Substitutions in a nanobody against a streptococcal YCII-related domain-containing protein

Target, the YCII-related domain-containing protein from Streptococcus (possibly one domain of it): MNDNAKKMAEKPIETNAFLISTQLKNVEISPEILEKEYEVSNRWHEEGLIENLFARVENDALGGGILVMRVKTLEEAEARMSELPLAPYFEKIDYEAIDKIY

Starting nanobody, numbered sequentially rather than by an antibody scheme: QVQLQESGGGLVQAGGSLRLSCKASGIDLDDSLMTWYRQAPGKERELVALIFRSGLRATVDSVKGRFTISRDNVQNTVYLEMNNLKPEDTAVYYCNARSPKPGGKYWGQGTQVTVSS

All structures here are computer models, and every effect on binding is predicted from them, not measured.

What does L56F+A58L+R98Y do to the starting design, our first reference? In CDR2, L56 rests on target A61 and L62, and A58 on target P31. In CDR3, R98 forms salt bridges with target E35 and E39 and contacts Y38.

Prediction: The modelled interface deteriorates sharply, and no reliable pose emerges. Losing a positive charge between glutamates is a plausible cause, but the bulkier CDR2 residues could also contribute.

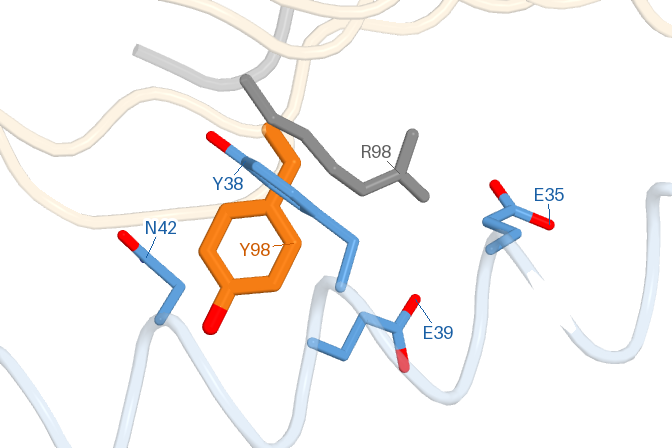
R98Y beside target E35, Y38, E39 and N42, with the old side chain gray, the new one orange and target residues blue. The close-ups each come from a single predicted structure, whose polar contacts are dashed; the text goes by what most predictions agree on, which may be fewer bonds.

What about P102T? This CDR3 proline makes no lasting contact with the target.

Prediction: Predicted binding is essentially unchanged. Threonine finds no steady partner either, which probably explains the indifference.

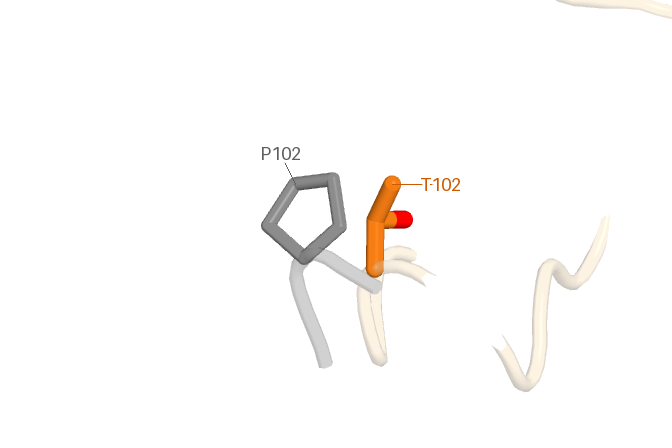
P102T, with no target residue near enough to draw.

How does S99P fare? S99, also in CDR3, has no stable hold on the target.

Prediction: It outperforms the reference in silico and replaces it. P99 only grazes target Y38 and N42, but binder P102 now lies against target E46. Proline restricts the backbone and may favor a loop shape that follows the target helix.

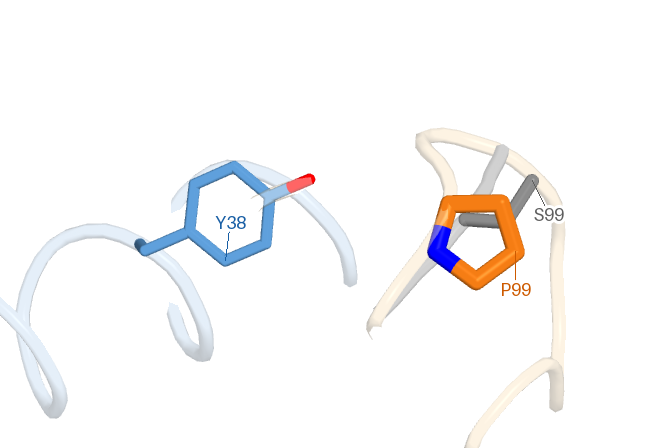
S99P near target Y38.

What happens with T35Y+F52I+P100R? Binder T35 in CDR1 brushes target E35, F52 in CDR2 packs against target L34 and Y38, and P100 in CDR3 skims target Y38 and N42.

Prediction: Predicted binding is greatly reduced, with no dependable placement on the target. Crowding by tyrosine or loss of the phenylalanine ring could be responsible, though this trial cannot separate the substitutions.

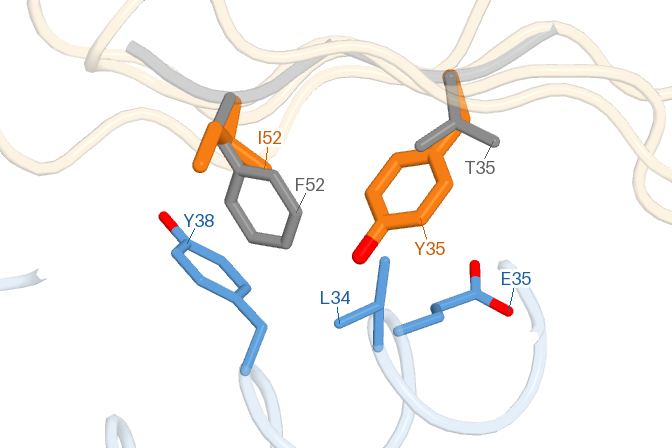
F52I and T35Y with target L34, E35 and Y38.

And T59I+R98K+P102T? T59 in CDR2 lightly touches target P31, R98 pairs with target E35 and E39, and P102 leans on target E46.

Prediction: The modelled interface improves, and all three substitutions enter the reference. I59 remains peripheral, while K98 keeps the salt bridges and adds packing against E39. Binder P99, K101 and T102 gain backbone hydrogen bonds to target N42, and framework L47 shifts from target E32 to E35. CDR3 seems to sit more snugly, but no single substitution can take the credit, and P102T alone was neutral earlier.

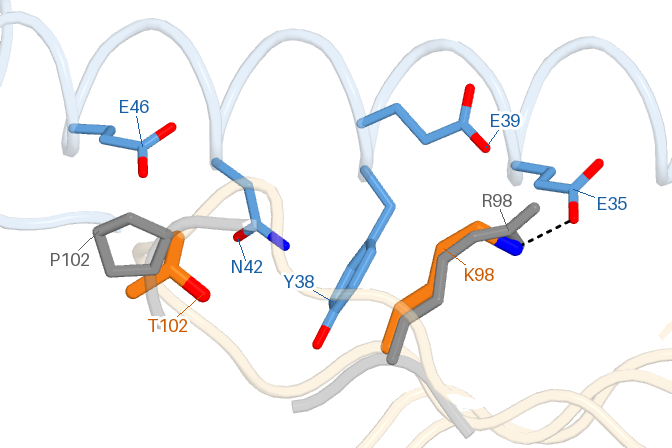
R98K and P102T with target E35, Y38, E39, N42 and E46.

Where does L33Y+A58W+K101L lead? L33 in CDR1 packs against target E35 and Y38, with a backbone hydrogen bond to Y38. A58 meets target P31, and K101 in CDR3 lies on target H45, making backbone hydrogen bonds to N42, H45 and E46.

Prediction: The variant badly underperforms in silico and yields no trustworthy pose. Large rings may not fit at 33 or 58, although a cost from replacing the lysine cannot be excluded.

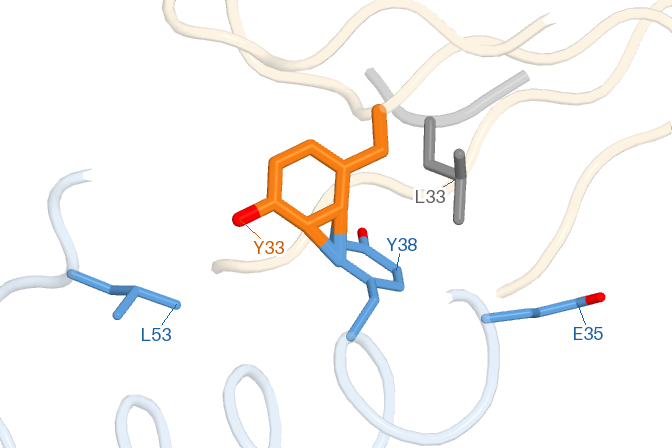
L33Y with target E35, Y38 and L53.

What does G103T do? This CDR3 glycine has no side chain and reaches target E46 through a backbone hydrogen bond.

Prediction: Predicted binding is improved, and T103 joins the reference. It keeps that bond, packs against target R43 and E46, and adds a side-chain hydrogen bond to E46, as does binder T102. Small hydroxyl-bearing residues appear well matched to this carboxylate.

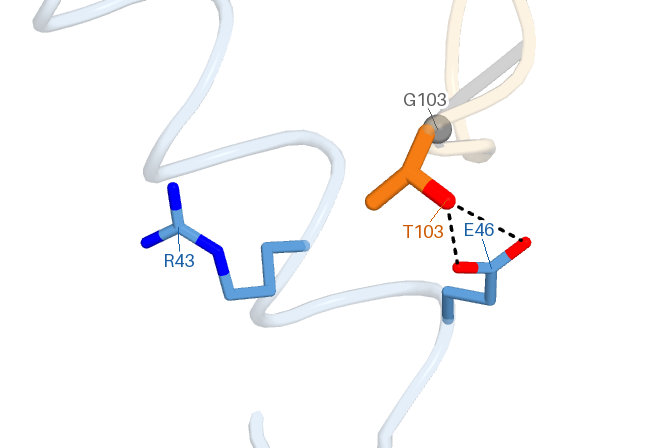
G103T with target R43 and E46.

What follows from L33F alone? Binder L33 sits against target E35 and Y38.

Prediction: The modelled interface deteriorates. F33 touches the same residues but loses the backbone hydrogen bond to Y38, and binder L47 and L50 come away from target E35, although framework Y37 now packs against it. The larger ring probably disturbs the neighboring fit.

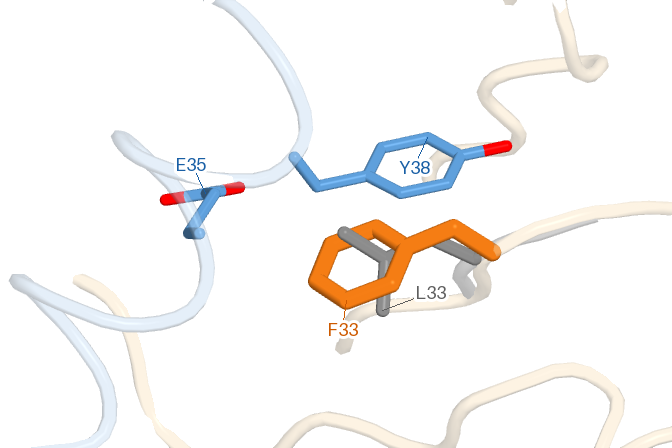
L33F with target E35 and Y38.

How about S32A+P100A+G104D? S32 in CDR1 grazes target Y38, P100 grazes target Y38 and N42, and G104 in CDR3 has no regular partner.

Prediction: The variant performs on a par with the reference in silico and is not kept. A100 gains a backbone hydrogen bond to Y38 and binder L56 contacts target A61, while A32 and D104 contribute little. These positions seem marginal to the interface.

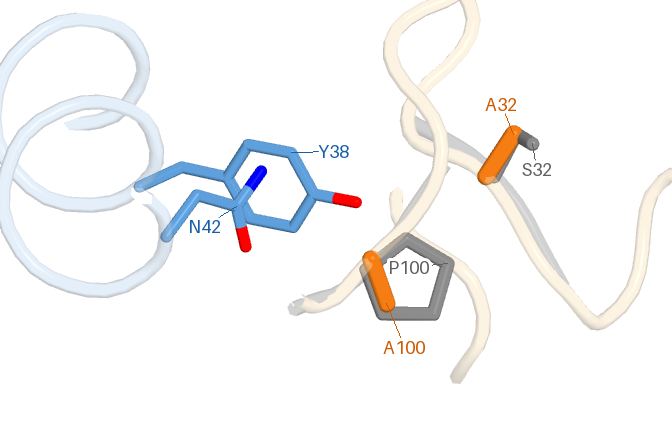
P100A and S32A with target Y38 and N42.

What is the effect of L50Y? This CDR2 leucine nestles against target P31 and E35.

Prediction: Predicted binding is severely reduced, and the model settles on no convincing pose. Tyrosine is longer and more polar, and likely cannot fit where leucine meets the start of the helix.

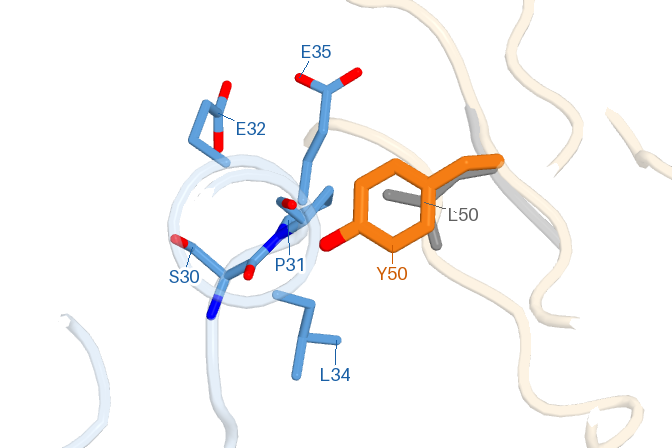
L50Y with target S30, P31, E32, L34 and E35.

What does T103W bring? Binder T103 packs against target R43 and E46 and hydrogen-bonds to E46.

Prediction: It underperforms in silico. W103 scarcely reaches E46, and binder K98 loses its salt bridge to target E39. New contacts from binder L56 and P99 do not compensate. Trading the hydroxyl for a bulky ring apparently unseats CDR3.

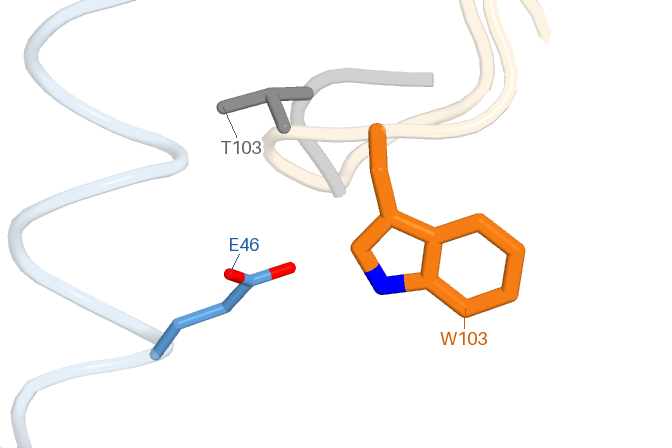
T103W near target E46.

Does K101R make a difference? Binder K101 lies on target H45, with backbone hydrogen bonds to N42 and H45.

Prediction: The modelled interface is about as good as before, and lysine stays. R101 retains the N42 bond and H45 packing but drops the H45 bond. Either long, basic side chain seems to serve.

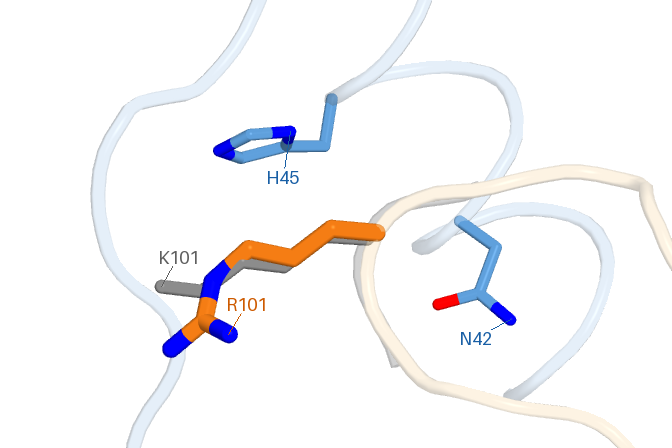
K101R with target N42 and H45.

What comes of F52L? Binder F52 spans target L34 and Y38.

Prediction: Predicted binding is reduced. L52 loses L34 and only brushes Y38, suggesting that hydrophobicity is not enough without the reach and flat face of the ring.

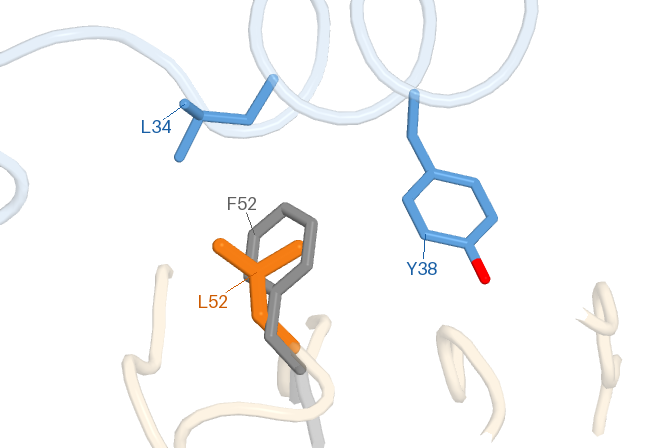
F52L with target L34 and Y38.

And T102H? Binder T102 makes a backbone hydrogen bond to target N42 and a side-chain one to target E46.

Prediction: The modelled interface deteriorates. H102 forms neither bond and hardly meets E46, while binder T103 loses its backbone bond to that glutamate. Histidine can donate hydrogen bonds, but its geometry probably suits this turn less well.

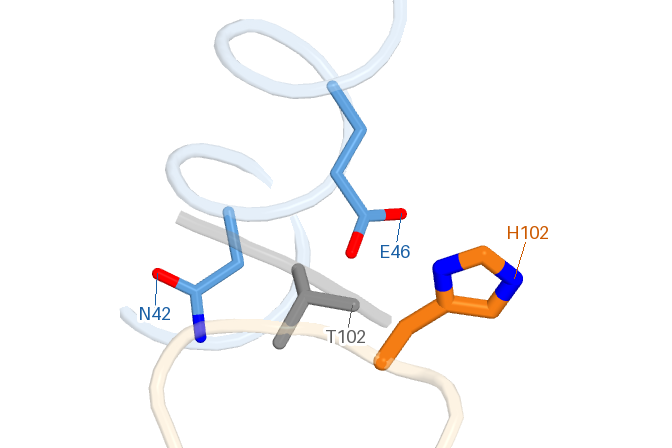
T102H with target N42 and E46.

What happens with S32M? Binder S32 is in faint contact with target Y38.

Prediction: Predicted binding stays much the same, so serine remains. M32 likewise just skims Y38. Binder L33 loses its packing on target E35 and its backbone bond to Y38 without evident cost, so that bond may be dispensable.

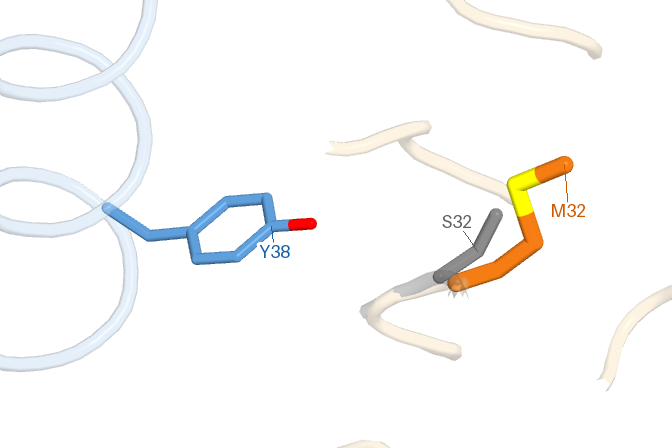
S32M near target Y38.

How does G55Y fare? This CDR2 glycine has no consistent contact with the target.

Prediction: The variant outperforms the reference in silico and takes its place. Binder Y55 packs against target A55, V57, A61 and L62, and binder L56 takes over from F52 in touching target L34. Covering this hydrophobic strand surface with a ring is the likely source of the gain.

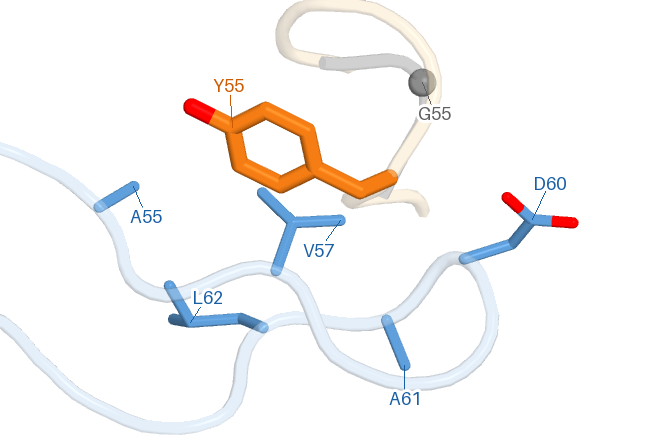
Binder G55Y with target A55, V57, D60, A61 and L62.

What does K101R do with binder Y55 present? K101 still rests on target H45 and makes a backbone hydrogen bond to target N42.

Prediction: Again predicted binding is practically unchanged, and the reference stands. Arginine reproduces these contacts, consistent with the two residues being interchangeable here.

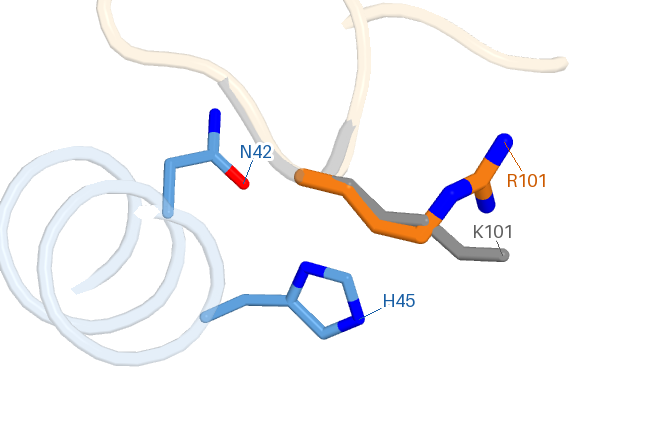
K101R beside target N42 and H45.

What about L33I? Binder L33 contacts target E35 and Y38, including a backbone hydrogen bond to Y38.

Prediction: The modelled interface deteriorates dramatically. I33 retains only the packing on Y38. Similar contacts vanished harmlessly with S32M, so they do not explain the size of the drop. Since phenylalanine also fares worse, the site seems to need leucine's particular shape.

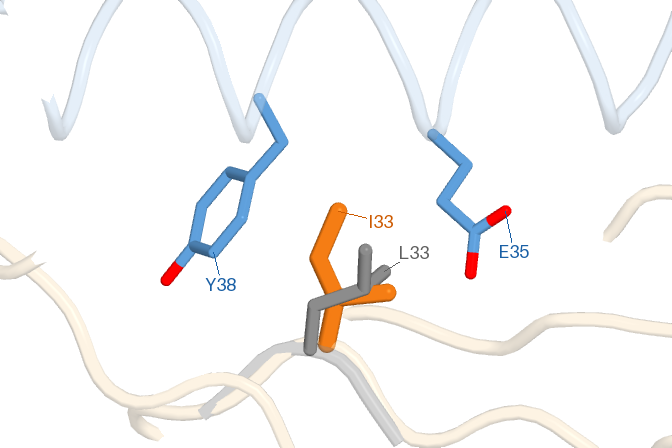
L33I with target E35 and Y38.

What results from P100S? Binder P100 makes only glancing contact with target Y38 and N42.

Prediction: It roughly ties with the reference in silico and is not adopted. S100 forms backbone and side-chain hydrogen bonds to Y38, and binder Y55 gains a main-chain bond to target L62. Added flexibility or the loss of bound water may offset these gains.

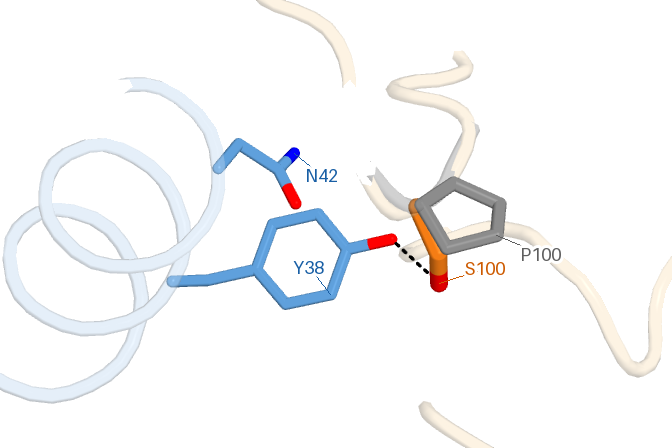
P100S with target Y38 and N42.

The best design overall carries G55Y+T59I+R98K+S99P+P102T+G103T. It far outperforms the start in silico, and its interface is modelled with confidence.

Final sequence: QVQLQESGGGLVQAGGSLRLSCKASGIDLDDSLMTWYRQAPGKERELVALIFRSYLRAIVDSVKGRFTISRDNVQNTVYLEMNNLKPEDTAVYYCNAKPPKTTGKYWGQGTQVTVSS

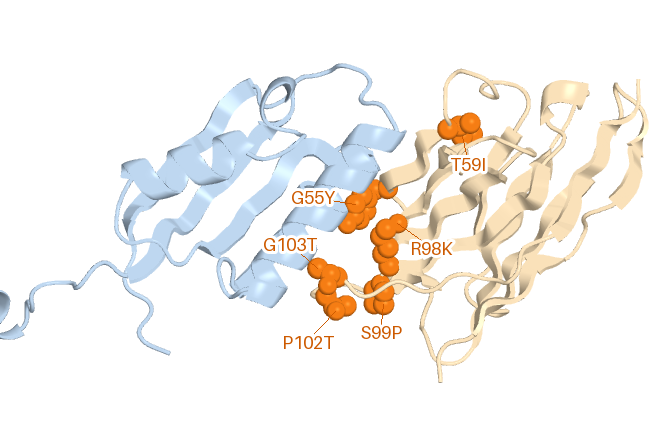
The final complex, with the target pale blue, the binder pale orange and side chains that differ from the start as orange spheres.

What does this target want from a binder? The predictions favor close, nonpolar packing on the helix around target P31, L34, E35 and Y38, with leucine at binder 33 and 50 and phenylalanine at 52. Binder L47, L56, A58 and V60 complete that surface, and tyrosine at binder 55 extends it to the hydrophobic strands.

For polar contacts, they favor a positive residue at binder 98 between target E35 and E39, proline at 99, lysine or arginine at 101 beside target H45, and threonines at 102 and 103 for target E46. Framework Y37 hydrogen-bonds to target E35 and K64 pairs with target E28, though neither was varied. Binder 32, 100 and 104 appear tolerant.

The predictions argue against rings at binder 33, 50, 102 and 103, isoleucine at 33 and leucine at 52. Enlarging 35 or 58 and removing the charge at 98 are also suspect, but were tried only in combinations.